Designing a minibinder against a bacterial RNA helicase

Our target is a bacterial RNA helicase, or possibly one domain of it: MRRTLKISLDFLAGPLRKDEFIDGETRTGIPVIDNDAALQALNDQICELYSSYYEFDSHDQACWSNEEQERADKPLMLELLGRLNARIAELSDGSFAVDDQETPRVEAL

And here is the 71-residue minibinder we start from: MSEKEFYYEASKQAIKDIAEAIKAGEPDSNIFNVEIVVDGKEYDLTIEVPNAKTKKYSDADIASQVVEQLQ

Predicted starting complex, target first:
Amino acid sequence: MRRTLKISLDFLAGPLRKDEFIDGETRTGIPVIDNDAALQALNDQICELYSSYYEFDSHDQACWSNEEQERADKPLMLELLGRLNARIAELSDGSFAVDDQETPRVEAL
Amino acid sequence: MSEKEFYYEASKQAIKDIAEAIKAGEPDSNIFNVEIVVDGKEYDLTIEVPNAKTKKYSDADIASQVVEQLQ
């Protein structure tokens, strides 16, 4: 069965994901992806940047996303996602497909 | 530990534990009891994930419940 590498962000999750839904781990199960230090560093950086848009406050309002901050960061996030995708392309041997749901979302901000 | 760091760590533990329970096939409930340990203190949380069996749920919703229960 051919695996799909999904690129999608949520609070403390992604961007590199399994094609199966939600695993709290950062590993995709694709060795060339999981074992590449540069790619994992980009993955961590993007996840941290995206998660920094979420606010927690003492008003019991819970966790919510600051959309204005995300829009302001659009050029930076697109640059990082571009580097992520470029590294994936360098590592790919054609054994997995890439489903990038995130870059189109960020472009539409 | 700052408030933001506290909630991030607590939410991270809860999200991970719930994802592992769902992957293991937790059979009968959308309600998950999780234990988190932050800064040496133990907390017991009860988190509802209505779409757990369809695997269409938001980690931010889990984080929101964590914040609500930990104040």
């Amino acid at each position: 069965m051919r695996r799909t590498l999904k690129i999608s962000l949520d609070f403390l999750a992604g961007p590199l994901r399994k094609d199966e839904f939600i695993d709290g781990e950062t590993r995709t199960g694709i060795p060339v992806i999981d074992n590449d230090a540069a790619l994992q560093a980009l993955n961590d950086q993007i996840c941290e940047l995206y998660s920094s848009y979420y606010e927690f406050d003492s008003h019991d309002q819970a966790c919510w996303s600051n959309e204005e901050q995300e829009r302001a960061d659009k050029p930076l996030m697109l640059e990082l996602l571009g580097r992520l995708n470029a590294r994936i392309a360098e590592l790919s041997d054609g054994s997995f497909a890439v489903d990038d749901q995130e870059t189109p979302r960020v472009e539409a901000l | 530990m700052s408030e933001k760091e506290f909630y991030y760590e607590a939410s991270k533990q809860a999200i991970k534990d719930i994802a592992e329970a769902i992957k293991a096939g937790e059979p009968d409930s959308n309600i998950f009891n999780v234990e988190i340990v932050v800064d040496g203190k133990e907390y017991d949380l009860t988190i509802e994930v209505p779409n757990a069996k369809t695997k269409k749920y938001s980690d931010a919703d889990i984080a929101s419940q964590v914040v609500e229960q930990l104040q």

The site we'll be looking at includes a target loop, D10 through A13, with the greasy side chains F11 and L12. The target also offers S52 on a helix, Y54, E55, F56 and C63 on strands, and E25, D57 and A62 in other loops. Every structure and binding effect here is computed, and none is measured.

Our starting binder has no reliable predicted position on this surface. Each round makes one or more swaps in the best binder so far, which I'll call the working design.

Round one swaps E to K at position 3, in the binder's first helix, and the computed result is tighter binding. The binder now settles into place, with K3 forming a salt bridge to target D57 and a hydrogen bond to its backbone. Offering that acid a positive charge instead of a negative one probably helps. We keep K3.

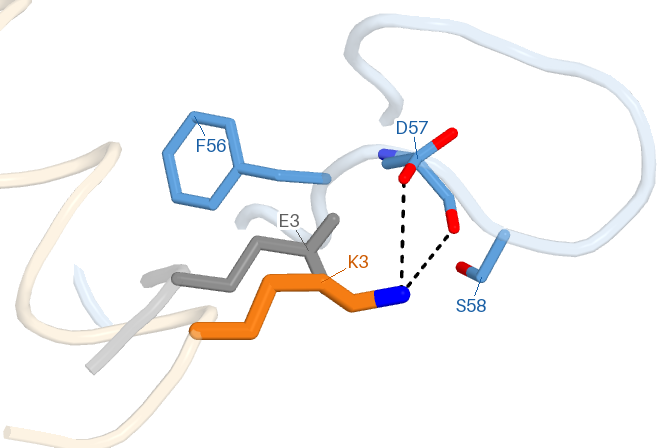
E to K at position 3 near target F56 and D57, with the old side chain gray, the new one orange and target residues blue. These views use one predicted model apiece and draw its polar contacts as dashes; the text goes by what most predictions agree on, which may be fewer bonds.

Round two is K to R at position 23, also in the first helix. This variant is predicted to lose a great deal of affinity. K23 had a salt bridge to target E25; with arginine, the binder can't be placed reliably. Both residues are positive, so the contacts don't explain the drop. We stay with lysine.

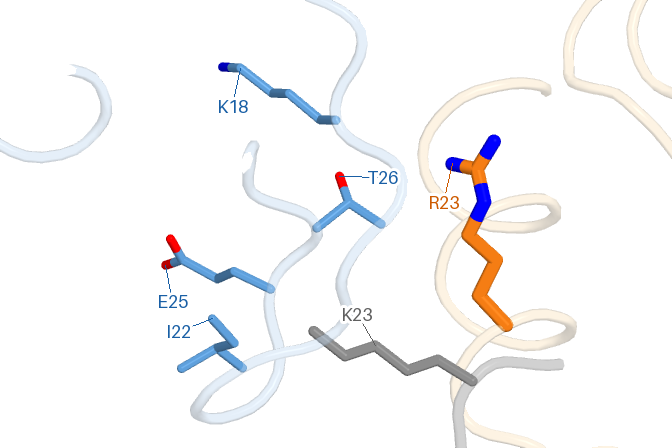
K to R at position 23, with target I22 and E25.

In round three, given I to L at position 15, we expect the variant to roughly equal the working design. Either side chain rests against target F11 and L12 from the first helix, and binder S11 now meets F11 too. The patch seems to accept both greasy shapes. We keep isoleucine.

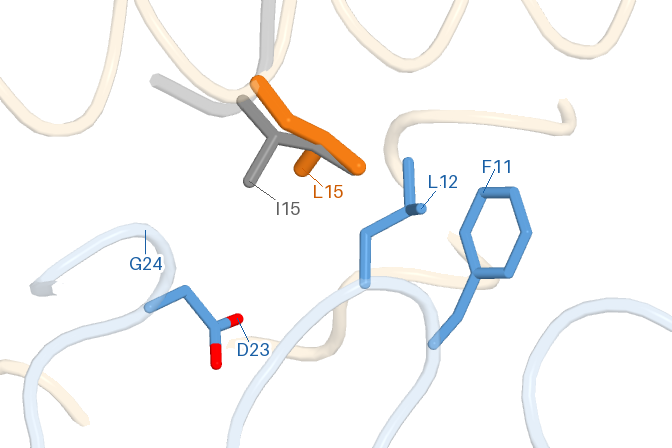
I to L at position 15, with target F11 and L12.

Round four combines K to F at position 12, A to T at position 63 and V to Y at position 67. Adding these should make binding much weaker. K12 lay against target L12, while in the second helix A63 met target F11 and C63, and V67 met target F56, D57 and A62. Now no convincing arrangement emerges. Extra bulk may crowd the interface, but we can't single out a swap, and we take none.

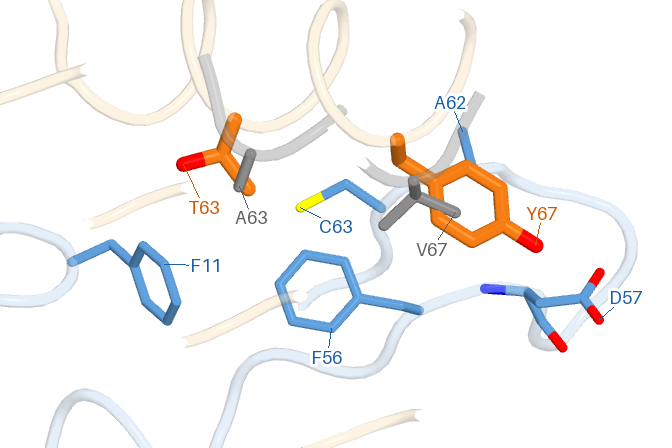
V to Y at position 67 and A to T at position 63, with target F11, F56, A62 and C63.

In round five, carrying F to Y at position 32, the binder is essentially unchanged in predicted binding. Neither ring on this strand makes lasting contact with the target. Elsewhere binder K55 comes against target F21, to no evident benefit, so F32 stays.

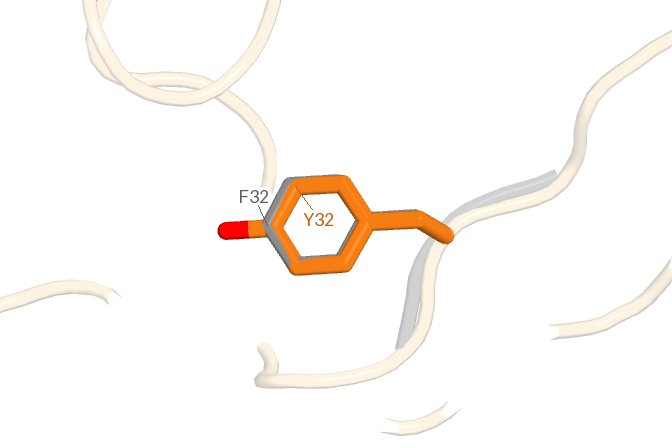
F to Y at position 32, with no target residue near enough to draw.

Round six brings K to Y at position 3, K to R at position 23 and Y to N at position 57. Computed binding is far weaker, and the binder has no dependable placement. The old residues reached three target acids: K3 paired with D57, K23 with E25, and the binder's loop residue Y57 hydrogen-bonded to the backbone of D23. The arginine was damaging alone, so we learn little about its companions. All three are dropped.

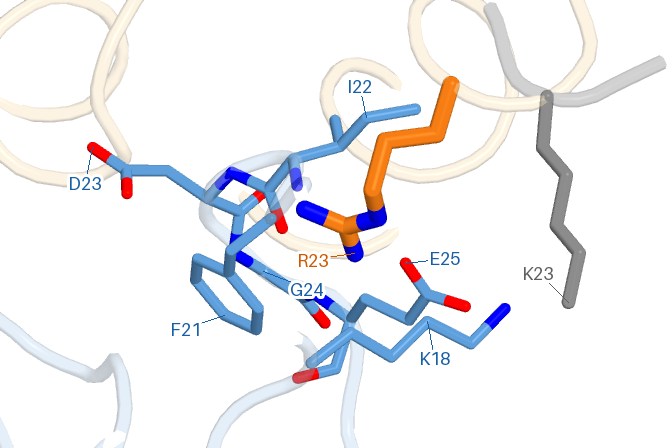
K to R at position 23, with the variant laid onto the earlier pose near target I22, D23 and E25.

Round seven is K to L at position 55, in a binder loop. The variant loses much of its predicted affinity. K55 leaned on target I22, so you might think leucine would suit, yet the binder's position becomes uncertain. That contact alone can't tell us why. Lysine stays.

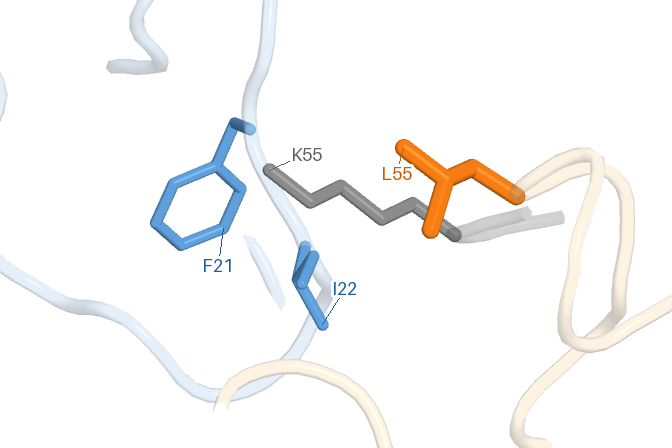
K to L at position 55, with target F21 and I22.

In round eight, given Y to H at position 7, the variant is expected to fall short of the working design. From the first helix, Y7 lay across target F56 and D57, whereas histidine reaches only F56. The larger ring probably covers this surface better, and we retain it.

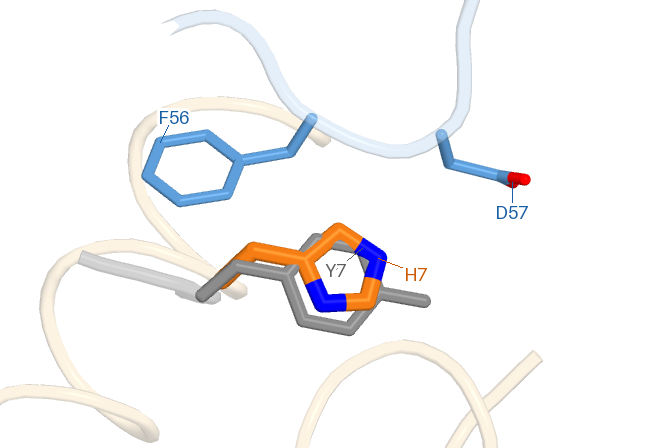
Y to H at position 7, with target F56 and D57.

Round nine swaps K to N at position 3, which should weaken binding. Lysine held target D57 by both charge and backbone, and with asparagine we no longer get a trustworthy pose. At this stage the binder seems to depend on that anchor, so K3 remains.

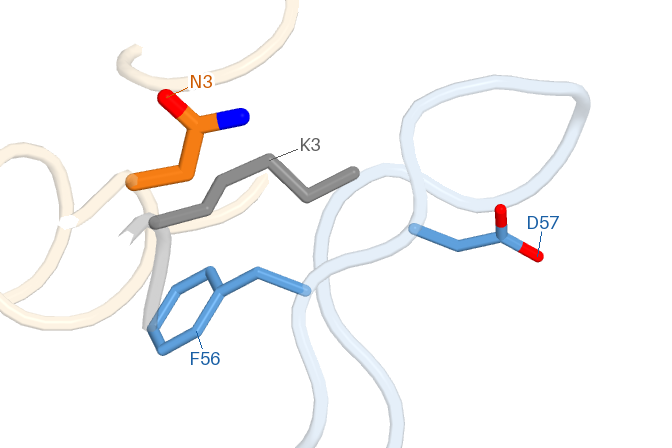
K to N at position 3, with target F56 and D57.

In round ten, carrying D to N at position 59, the binder is greatly improved in predicted binding. D59, in the second helix, sat against target F11 and D23, putting two negative charges close together. N59 stays on F11, hydrogen-bonds to the backbone of target F11 and L12, and uses its own backbone to bond to D23. Notice how little the shape changes. The likely benefit is that an amide removes the repulsion and can donate hydrogen bonds. We carry N59 forward.

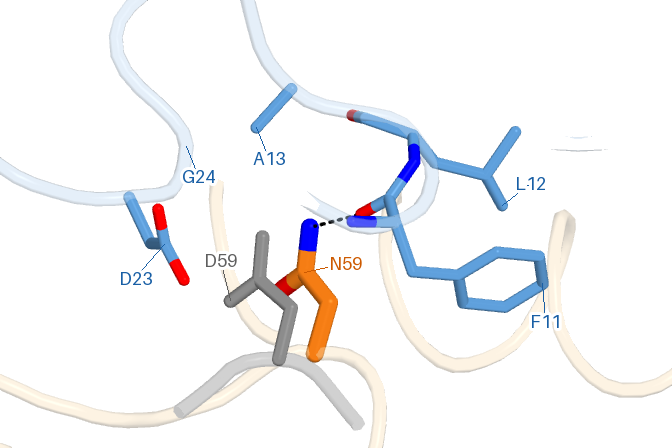
D to N at position 59, with target F11, L12 and D23.

Round eleven combines Y to T at position 8, D to L at position 17 and S to R at position 64. Here the computation gives tighter binding. In the first helix, Y8 pressed on target F11, L12, S51 and F56, while threonine only grazes that patch; position 17 has no stable contact either way. In the second helix, R64 rests on target C63, which serine only brushed.

Other contacts shift too. Binder N59 gains a backbone hydrogen bond to target D10 and loses its bond to L12. Binder A60 meets target Y54, while binder A19 and A63 leave target G24 and C63, respectively. We can't credit any one swap, and all three join the working design.

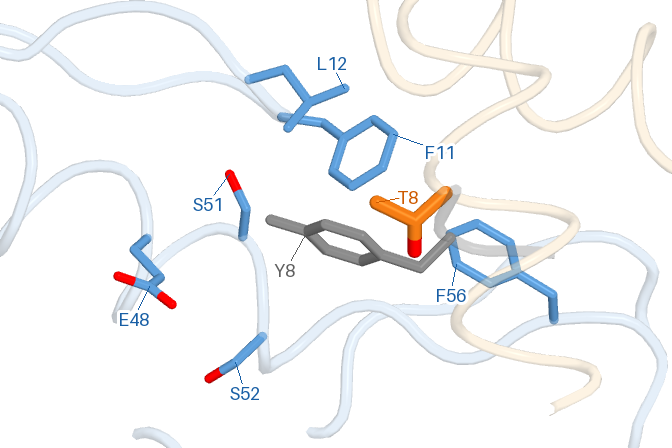
Y to T at position 8, with target F11, L12, S51 and F56.

Round twelve is E to K at position 68, in the second helix, and this variant is predicted to lose affinity. Lysine sits against target A62, which glutamate hardly reached, and a little contact is gained elsewhere. But binder K3 loses its salt bridge to target D57, perhaps because the binder shifts. We keep E68.

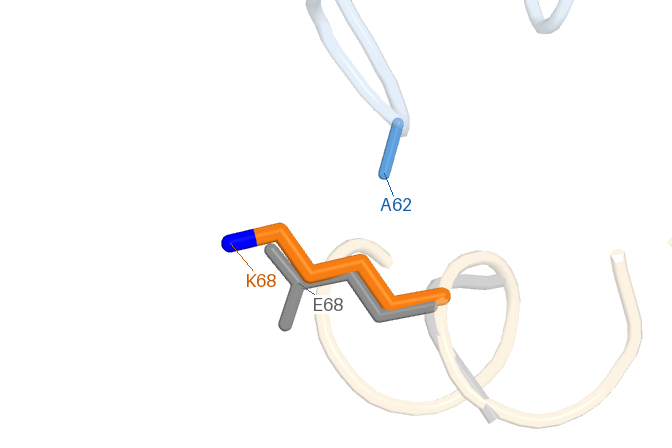
E to K at position 68, with target A62.

In round thirteen, given K to N at position 23, we expect binding about equal to the working design's. The salt bridge to target E25 goes, and asparagine merely skims target I22. So that bridge looks dispensable here, though with nothing gained we keep K23.

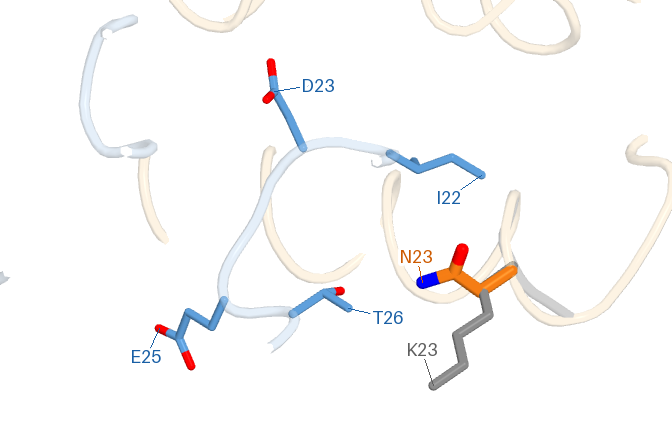
K to N at position 23, with target I22 and E25.

Round fourteen swaps A to G at position 60, which should make little difference to binding. Alanine's methyl group sat on target Y54; glycine has only glancing contact with target D10, F11, Y54 and C63. The methyl apparently contributes little. A60 stays.

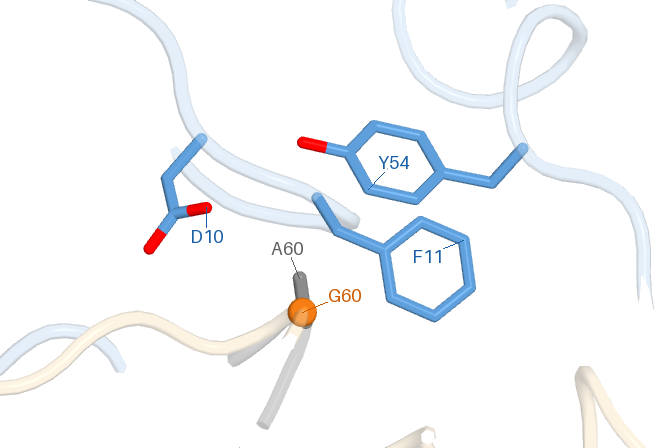
A to G at position 60, with target D10, F11 and Y54.

Round fifteen brings K to M at position 23, R to Y at position 64 and V to L at position 67. Carrying these, the binder is badly impaired in modelled binding. M23 gives up the bridge to target E25, Y64 meets target A62 instead of C63, and L67 trades target D57 for C63. Binder K3 also loses its whole grip on D57. Reshaping the second helix may disturb that grip, but the swaps aren't separated, and we keep none.

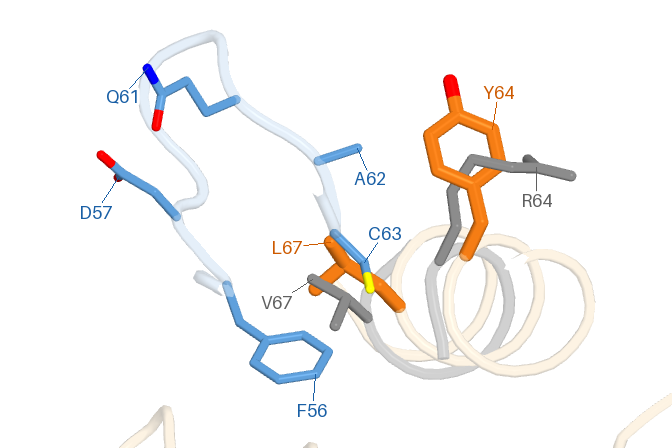
V to L at position 67 and R to Y at position 64, with target F56, D57, A62 and C63.

Round sixteen returns to K to N at position 3. Computed binding is about the same. N3 scarcely reaches target D57, but binder Y7 now hydrogen-bonds to it. Remember that this swap hurt in round nine. The new bond, or the swaps adopted since, may be cushioning the loss. We hold on to K3.

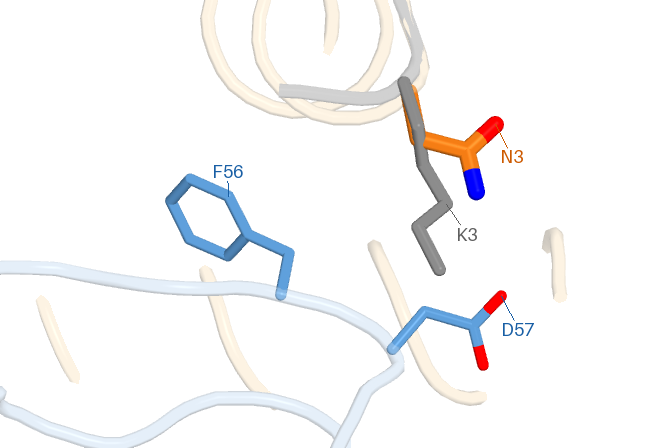
K to N at position 3, with target F56 and D57.

Round seventeen combines K to E at position 4, S to N at position 58 and R to M at position 64. The variant's predicted affinity falls steeply. K4, in the first helix, had a salt bridge to target E55, bonded to the backbone of S52 and lay on F56. Glutamate has only a hydrogen bond to F56's backbone. Binder loop position 58 remains marginal, and M64 still meets target C63. Reversing a charge beside an acid is the natural suspect, though it isn't tested alone. We discard all three.

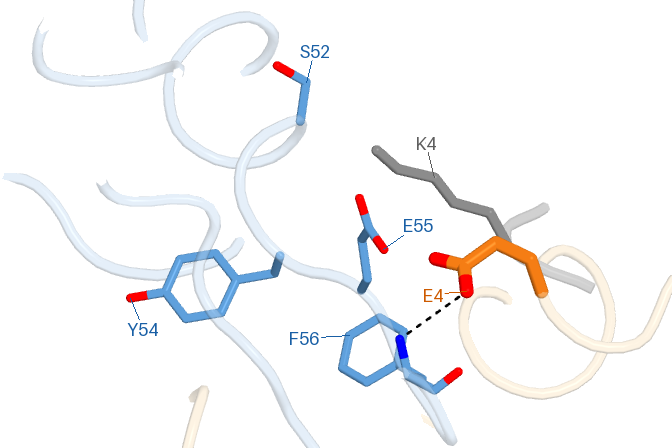
K to E at position 4, with target S52, E55 and F56.

In round eighteen, given T to I at position 8, K to R at position 23 and R to F at position 64, the variant is expected to fall far short of the working design. Locally things look reasonable: I8 meets target F56, R23 pairs with target E25, and F64 covers target A62 and C63. However, binder K4 loses its bridge to target E55. That may matter, as may the arginine that hurt earlier. None is adopted.

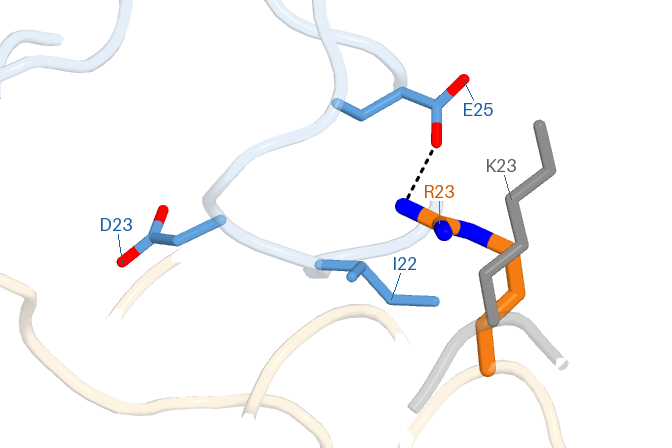
K to R at position 23, with target I22, D23 and E25.

Round nineteen swaps N to D at position 59, and this should make binding much weaker. The hydrogen bonds to target D10 and F11 vanish, leaving faint contact with target F11, L12 and A13. This mirrors round ten, and suggests that a negative side chain with no hydrogen to donate suits this acidic neighbourhood poorly. N59 stays.

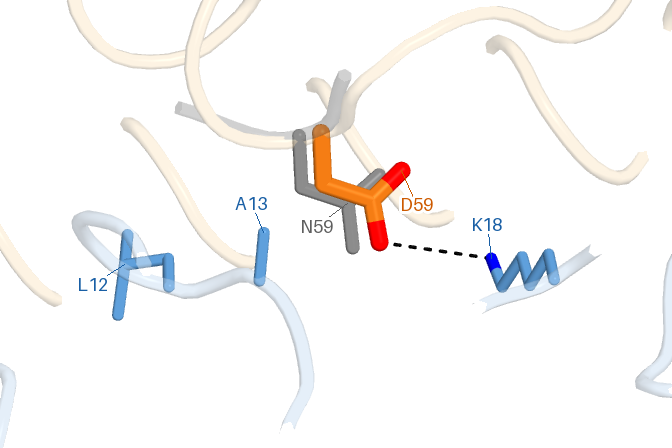
N to D at position 59, with the old binder laid onto the new pose near target L12, A13 and K18.

That leaves the design from round eleven as our best overall: MSKKEFYTEASKQAIKLIAEAIKAGEPDSNIFNVEIVVDGKEYDLTIEVPNAKTKKYSNADIARQVVEQLQ

It carries K3, T8, L17, N59 and R64. It is predicted to bind far better than the start, and its interface is modelled with confidence.

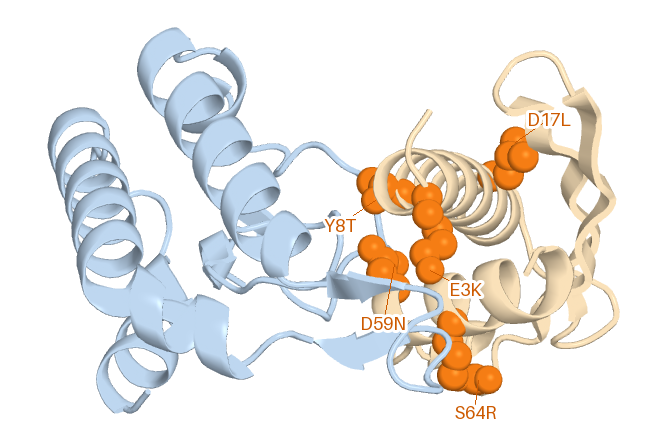
The whole final complex, with the target pale blue, the binder pale orange and side chains that differ from the start as orange spheres.

So what does this target want? Most clearly, the predictions favor a neutral, hydrogen-bonding asparagine at binder position 59, against target D10 and F11. They also favor lysines at positions 3 and 4, facing target D57 and E55, although K3 matters less in the later design and the evidence for K4 comes from combined swaps.

For packing, they favor tyrosine over histidine at position 7, across target F56 and D57, and accept isoleucine or leucine at 15, on target F11. The best design also rests K12 on target L12, a small A63 on F11, R64 on C63 and a compact V67 on F56 and A62. Position 60 tolerates glycine, and position 23 takes lysine or asparagine.

The predictions argue against aspartate at 59, arginine at 23, leucine at 55 and lysine at 68. Less certainly, they argue against an acid at 4 and aromatic bulk at 64 or 67. And whenever a swap gains a local contact, check the rest of the interface, because several variants with weaker predicted binding did just that while losing a salt bridge elsewhere.